An arginine stands out from a helix near the C-terminus of the target, a Wallemia protein containing an oxo-4-hydroxy-4-carboxy-5-ureidoimidazoline decarboxylase domain. A 63-residue helical minibinder is modelled against it. None of these binders has been made or assayed, so structures and binding effects alike are predictions.

Target: MITFAELKELHGGSREQHLFEFLSTVLEPSPPLKTLLVPQLSRDLTGSSYIECLDAARDIVDAWNVEDKAIFVNSHPRIGQVSGLSALSAAEQAAKRTPEDVLQRLSELNQAYEEKYPKLRFITFVNGRTRAEIIPELDHLLSLADGIQEFGSEAWKKELQRDLEAIWLIAKARTQAGNF

Starting binder: MSLEERLKEAYENEDPVEKAEALLDIFEAEPANDLFAASRALVDKEGPGYLELQRQVFRYHIQ

The two are predicted to dock like this:
Amino acid sequence: MITFAELKELHGGSREQHLFEFLSTVLEPSPPLKTLLVPQLSRDLTGSSYIECLDAARDIVDAWNVEDKAIFVNSHPRIGQVSGLSALSAAEQAAKRTPEDVLQRLSELNQAYEEKYPKLRFITFVNGRTRAEIIPELDHLLSLADGIQEFGSEAWKKELQRDLEAIWLIAKARTQAGNF
Amino acid sequence: MSLEERLKEAYENEDPVEKAEALLDIFEAEPANDLFAASRALVDKEGPGYLELQRQVFRYHIQ
């Protein structure tokens, strides 16, 4: 991976391609990441590090309409769902690594979350916790509001913002761990 | 075999079940920082076809 200083010296399609490679590595790929974030960030690439680049990316995403933010968030894998290998292989290996009752409970809680918050997915920075340790957090979060929170409502937008904050925490942790 | 060579061999396996089993055995056995370094080295040496491997290492260790 090229340095951030080298990235800033690139222009046009070459800069966009390297930004896409970085962002798709530390974030989850999605249509708005490729078609909105990359070009918008490339147009006025500021800062002196990949970490500062993520701060600029956060500011850009914060200005998107809620529909594009929802697609960006909804591209993240569900906690307890083993993603990123083949779907069959990932499901088999999740059962080997996490107890089946924990996976079943997370599946139920993720479904309840997505019914309560249409078009969102529950995202939290796991930060070394086990999947079982996530259950109380999600269960508590679901207890805080009654009923379905309509798409675009104030309560829905508050939850969208919590998801986005988790995404940036994860991306920064990955960027630091990868020594970008 | 080096960690890079082991990751490359596992990732290049054409059978998706064998590939996933080999990768997860490596992910569980090796320190996270060594996996981050080795997967980045594969991207640098072998090209963007290994970006998905790097992403999988991140997903396994940092979520």
């Amino acid at each position: 991976m090229i340095t951030f200083a080298e990235l800033k010296e690139l222009h046009g399609g070459s800069r966009e391609q390297h930004l896409f490679e970085f962002l798709s590595t530390v974030l989850e790929p999605s249509p708005p990441l490729k078609t909105l974030l990359v070009p918008q960030l490339s147009r006025d690439l500021t800062g002196s590090s990949y970490i500062e680049c993520l701060d600029a990316a956060r500011d850009i995403v914060d200005a998107w309409n809620v529909e594009d933010k929802a697609i960006f968030v909804n591209s993240h894998p569900r906690i307890g769902q083993v993603s990123g290998l083949s779907a069959l292989s990932a499901a088999e290996q999740a059962a080997k690594r996490t107890p089946e009752d924990v996976l079943q409970r997370l599946s139920e809680l993720n479904q309840a979350y997505e019914e309560k918050y249409p078009k969102l997915r529950f995202i939290t920075f796991v930060n070394g916790r086990t999947r079982a340790e996530i259950i109380p957090e999600l269960d508590h979060l679901l207890s805080l509001a009654d009923g379905i929170q309509e798409f675009g409502s104030e309560a829905w937008k508050k939850e969208l913002q919590r998801d986005l904050e988790a995404i940036w925490l994860i991306a920064k942790a990955r960027t630091q761990a990868g020594n970008f | 075999m080096s960690l890079e060579e082991r990751l490359k061999e596992a990732y290049e396996n054409e059978d998706p079940v064998e590939k996933a089993e080999a990768l997860l055995d490596i992910f569980e056995a090796e320190p996270a920082n060594d996996l981050f370094a080795a997967s980045r080295a594969l991207v640098d040496k072998e090209g963007p076809g290994y970006l998905e491997l790097q992403r999988q290492v991140f997903r396994y260790h940092i979520q």

That arginine is target Arg174, and binder Phe58 and Ile62 rest against it. All mutations are in the binder, and each design is built on and compared with the current lead, initially the starting sequence.

The first design is Q56T+R59Y. Binder Gln56 lies against target Leu85, and Arg59 forms a salt bridge with target Glu28. Predicted affinity falls. Thr56 meets target Leu88, while Tyr59 hydrogen-bonds to Glu28 and touches target Pro77 and Arg174. Binder Arg55 takes over the salt bridge, but a neutral ring may still suit this acidic spot less well.

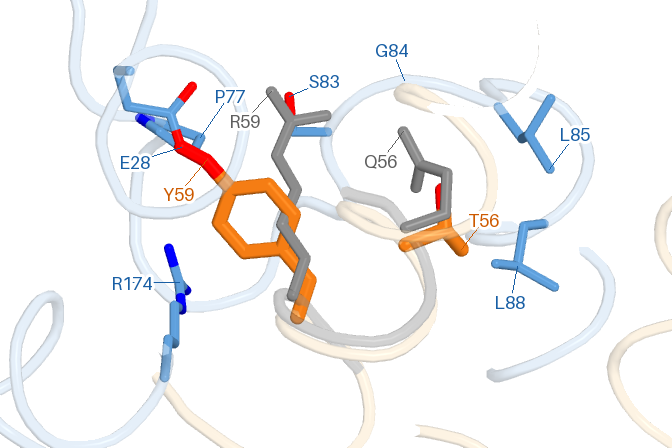
Q56T+R59Y near target Glu28, Pro77, Leu88 and Arg174, with old side chains gray, new ones orange and target residues blue. These views use one predicted model apiece and draw its polar contacts as dashes; the description keeps to bonds found in a majority of the models.

In L24Y+E52R+F58Y, binder Leu24 starts against target Gln93, Glu52 grazes target Gly84, and Phe58 sits among target Thr25, Arg174, Gly178 and Phe180. The design is expected to be a much weaker binder. The pose shifts, Tyr24 meets target Ala91 and Ala95, and Arg52 finds no stable partner. Tyr58 keeps the same neighbours, which may accommodate its hydroxyl poorly, though any of the mutations could be responsible.

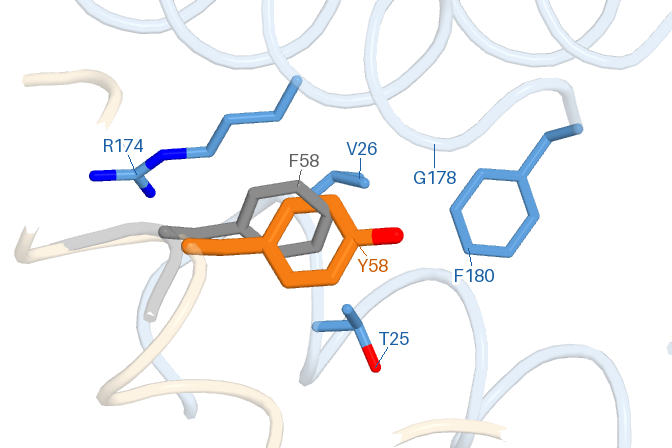
F58Y among target Thr25, Val26, Arg174, Gly178 and Phe180.

L23F+R55K+R59S alters binder Leu23, which brushes target Leu85; Arg55, which hydrogen-bonds to the backbone of target Ser24 and touches Pro29; and Arg59, the partner of target Glu28. Predicted affinity decreases. Lys55 lies against target Ser24 and Thr25 without the hydrogen bond, while Phe23 and Ser59 hardly reach the target. Losing both arginines' polar links is a plausible cause.

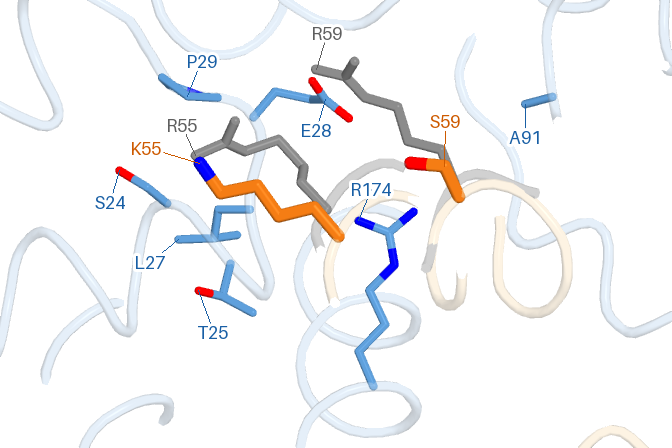
R55K+R59S beside target Ser24, Thr25, Glu28 and Arg174.

Q56A+H61F replaces binder Gln56, on target Leu85, and His61, which has no lasting target contact. This design is predicted to bind more tightly and becomes the current lead. Neither new residue holds a contact, so the benefit may be indirect. Binder Arg55 now touches target Thr25, and binder Gln63 gains a hydrogen bond to the backbone of target Thr124, although other backbone bonds at the binder's tip are lost.

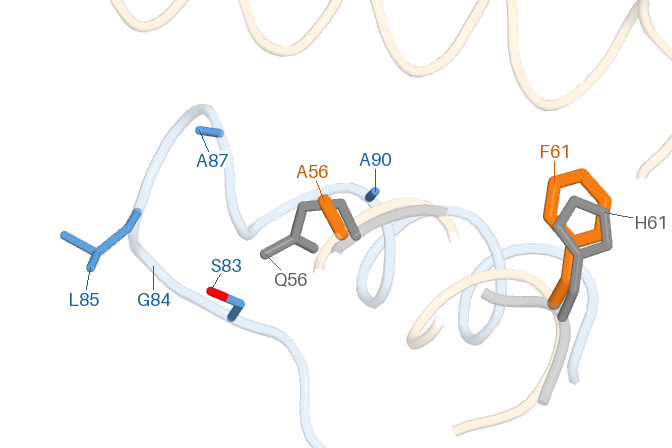
Q56A+H61F with target Gly84, Leu85, Ala87 and Ala90.

Next is E52M+R55Y. Binder Glu52 skims target Leu88, and Arg55 engages target Ser24, Thr25 and Pro29. The result is a large predicted loss. Met52 stays peripheral, and Tyr55 hydrogen-bonds to target Glu28, which loses its salt bridge with binder Arg59. Binder Gln63 also releases the backbone of target Thr124 and Val126. The tyrosine may disturb the surrounding polar network.

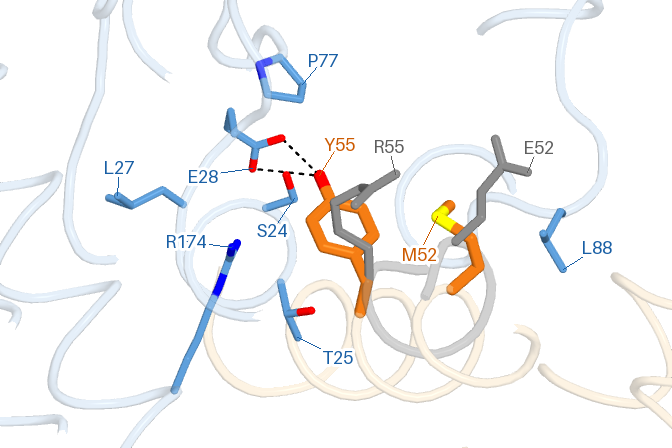
E52M+R55Y near target Ser24, Thr25, Glu28 and Leu88.

R40K+L51W changes binder Arg40, which hydrogen-bonds to the backbone of target Gly178 and Asn179, and Leu51, which rests on target Glu21. Predicted affinity falls. Lys40 only grazes those backbone partners, and Trp51 finds nothing beyond Glu21. Lysine probably cannot reproduce the reach and bonding geometry of the guanidinium group.

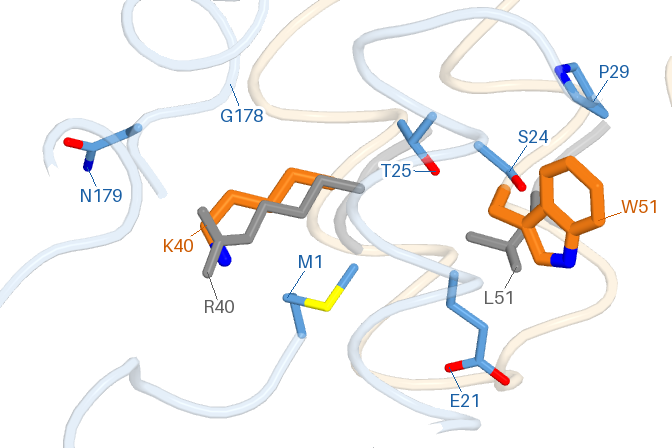
R40K+L51W with target Glu21, Gly178 and Asn179.

With L24Q+E28F, the residues replaced are binder Leu24, on target Gln93, and binder Glu28, now only just reaching target Arg97. Predicted affinity is essentially unchanged, and the current lead stays. Gln24 lies along target Ala91, Ala94 and Ala95, and Phe28 leans on Arg97. This edge of the interface seems fairly tolerant, unless opposing effects cancel.

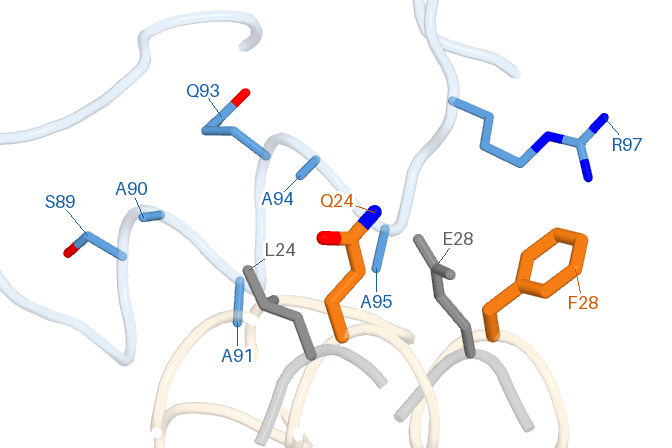
L24Q+E28F along target Ala91, Gln93, Ala95 and Arg97.

P48S+I62Q involves binder Pro48, lightly touching target Glu21, and Ile62, seated on target Ala173 and Arg174. The design is predicted to bind far more weakly. Ser48 remains marginal. Gln62 touches target Ala173 and Ala177 and makes a backbone hydrogen bond to Arg174, but binder Gln63 loses its hold on target Thr124, Val126 and Ile170. A polar amide likely fits this alanine-rich surface poorly.

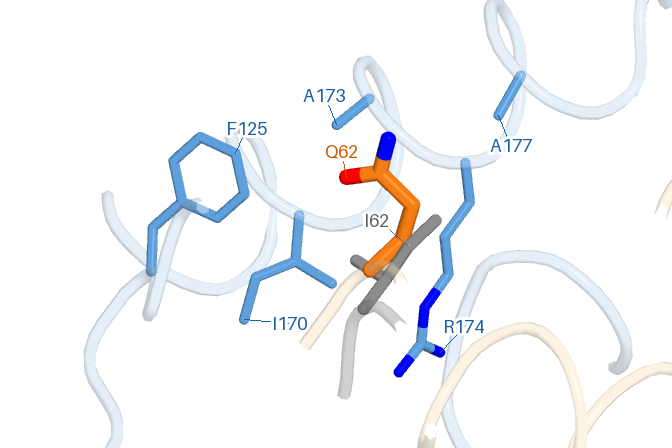
I62Q beside target Ile170, Ala173, Arg174 and Ala177.

D44M+R55L+F58S removes binder Asp44, hydrogen-bonded to the backbone of target Met1; Arg55, bonded to target Ser24; and Phe58, nestled between target Thr25 and Phe180. Predicted affinity decreases sharply. In a shifted pose, Met44 touches target Met1 and His18, Leu55 keeps only target Pro29, and Ser58 bonds to the Thr25 backbone. Both the forfeited hydrogen bonds and the space left by the ring could contribute.

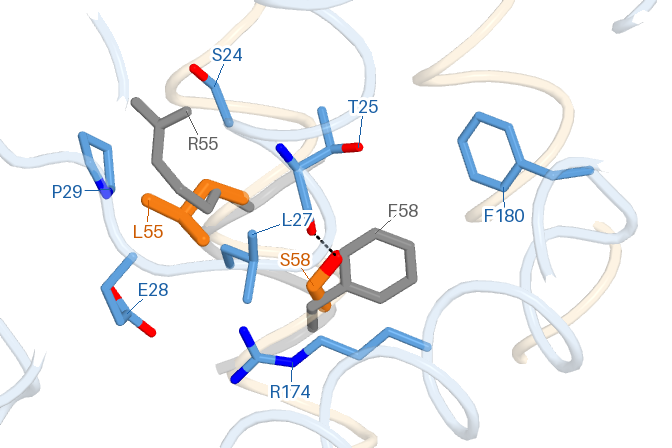
R55L+F58S among target Ser24, Thr25, Pro29, Arg174 and Phe180.

In V17E+A22V+L24F, binder Val17 brushes target Ser86, Ala22 has no regular partner, and Leu24 lies on target Gln93. Predicted affinity rises, making this the current lead. Glu17 forms a backbone hydrogen bond to target Ser89, Phe24 covers target Ala90 and Gln93, and Val22 stays out of contact. Binder Tyr60 also engages target Arg97. Broader coverage of this region may explain the gain, but no mutation is isolated.

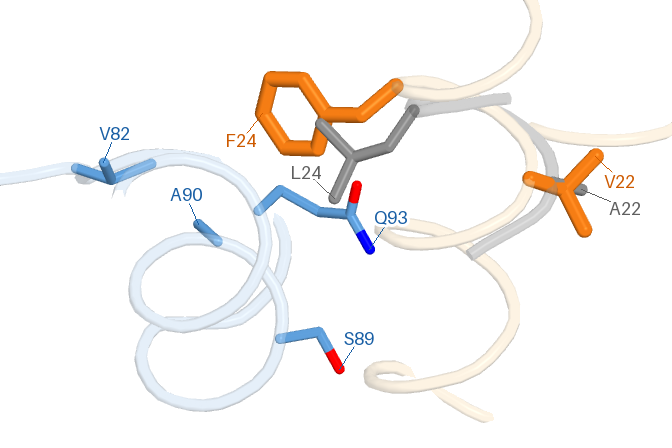
A22V+L24F near target Ser89, Ala90 and Gln93.

D25Y+E28Q exchanges binder Asp25 and Glu28, which lightly touch target Gln93 and Arg97, respectively. This is expected to be a weaker binder. The pose moves, Tyr25 has no persistent contact, and Gln28 merely skims target Ala95. Removing both negative charges near Arg97 may matter, since the earlier design that lost only Glu28's charge held level.

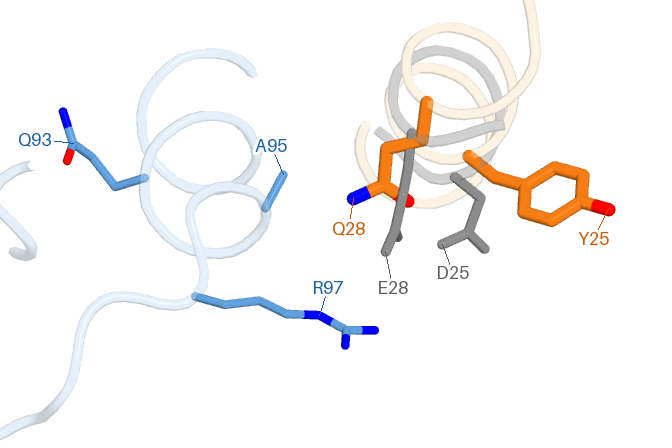
D25Y+E28Q with target Gln93, Ala95 and Arg97.

R55D+R59F replaces binder Arg55, on target Thr25 and Pro29, and Arg59, which pairs with target Glu28 and lies near Pro77 and Arg174. Predicted affinity falls steeply. No reliable binding arrangement emerges, so new contacts cannot be assigned. Trading both positive charges for an acid and a ring plausibly leaves the binder mismatched to Glu28.

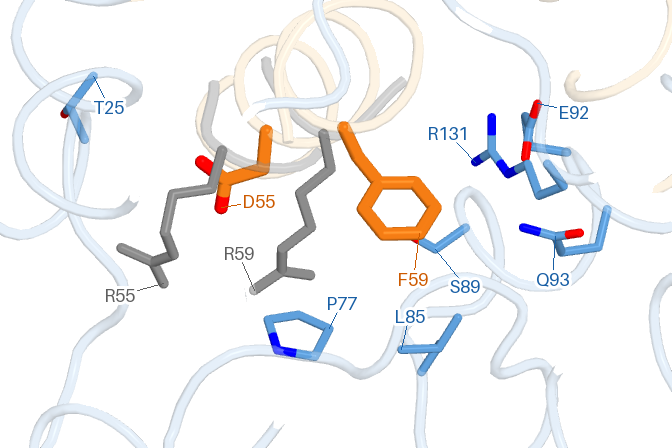
R55D+R59F with target Thr25, Pro77 and Glu92.

P16T+I62Q changes binder Pro16, at the fringe of target Leu85, Ser86 and Ser89, and Ile62, on target Ala173 and Arg174. A large predicted loss follows. The pose shifts, Thr16 drops out of contact, and Gln62 again lies on target Ala173 and Ala177. A similar result with a different accompanying mutation strengthens the inference that position 62 needs a hydrophobic side chain.

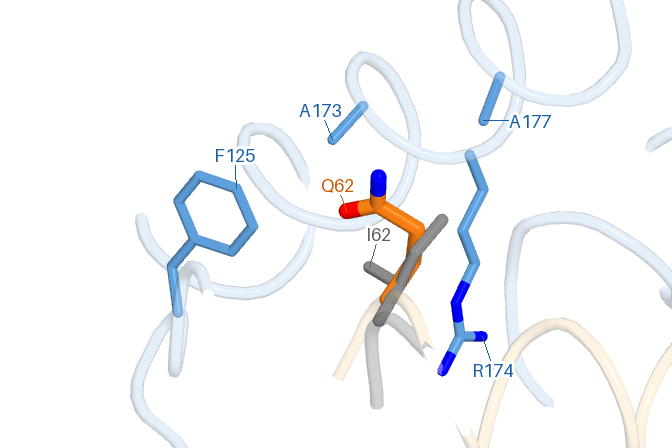
I62Q near target Phe125, Ala173, Arg174 and Ala177.

For V43L+L51I, binder Val43 begins without a stable contact and Leu51 touches target Glu21. Predicted affinity increases, and the design becomes the current lead. In an adjusted pose, Leu43 reaches target Met1 and Phe180, and Ile51 spans target Glu21, Ser24 and Thr25. Binder Arg55 gains a salt bridge with target Glu28. The longer leucine and β-branched isoleucine probably fit this surface more snugly.

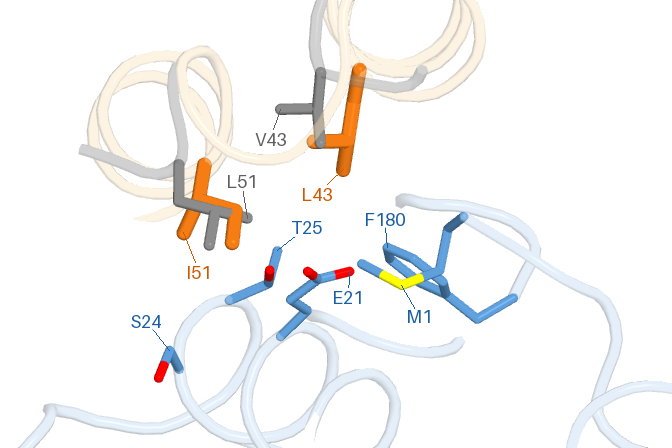
V43L+L51I against target Met1, Glu21, Ser24, Thr25 and Phe180.

L43T+P48Y mutates binder Leu43, on target Met1 and Phe180, and Pro48, on target Glu21. The design is predicted to bind more weakly. Thr43 loses both partners, Tyr48 adds none, and binder Arg40 slips off Phe180. Like valine, threonine appears too short to reach this hydrophobic patch.

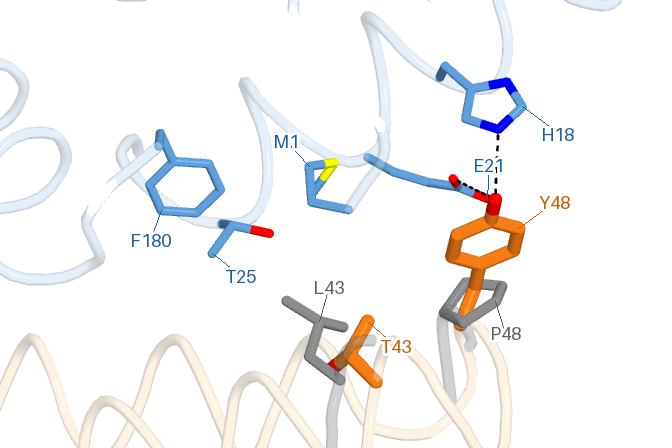
L43T+P48Y near target Met1, Glu21 and Phe180.

The best design overall carries V17E+A22V+L24F+V43L+L51I+Q56A+H61F. It has a confidently modelled interface and is expected to be a much stronger binder than the starting sequence.

Final binder: MSLEERLKEAYENEDPEEKAEVLFDIFEAEPANDLFAASRALLDKEGPGYIELQRAVFRYFIQ

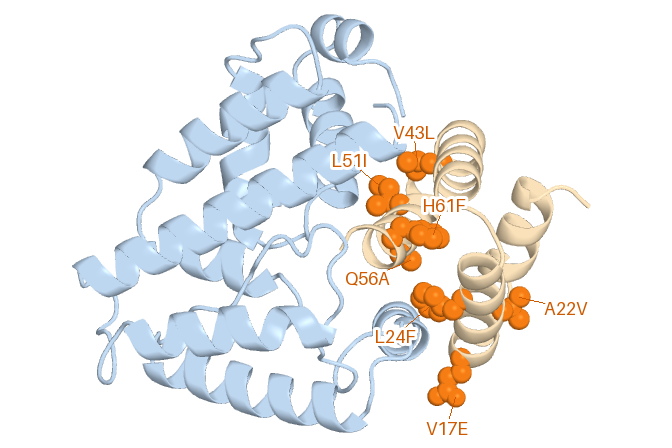
The final complex, with the target pale blue, the binder pale orange and side chains that differ from the start as orange spheres.

Because mutations come in groups, individual preferences remain inferences. The predictions favor a hydrophobic centre on the binder: Phe58 between target Thr25, Arg174 and Phe180, Ile62 on target Ala173 and Arg174, Leu43 reaching target Met1 and Phe180, and Ile51 along target Glu21, Ser24 and Thr25. Around it, they favor binder Arg55 and Arg59 paired with target Glu28, and Arg40 bonded to the backbone of target Gly178 and Asn179. Binder Asp44 and Gln63 supply further hydrogen bonds to the target backbone.

At the more tolerant edge, the best design has binder Phe24 over target Leu88, Glu92 and Ala95, a small Ala56 against Leu88, and an acid facing target Arg97. The predictions disfavor polar substitutions at binder positions 58 and 62, a short side chain at 43, stripping both acids from 25 and 28, and replacing the arginines at 40, 55 or 59, even with lysine at 40 or 55.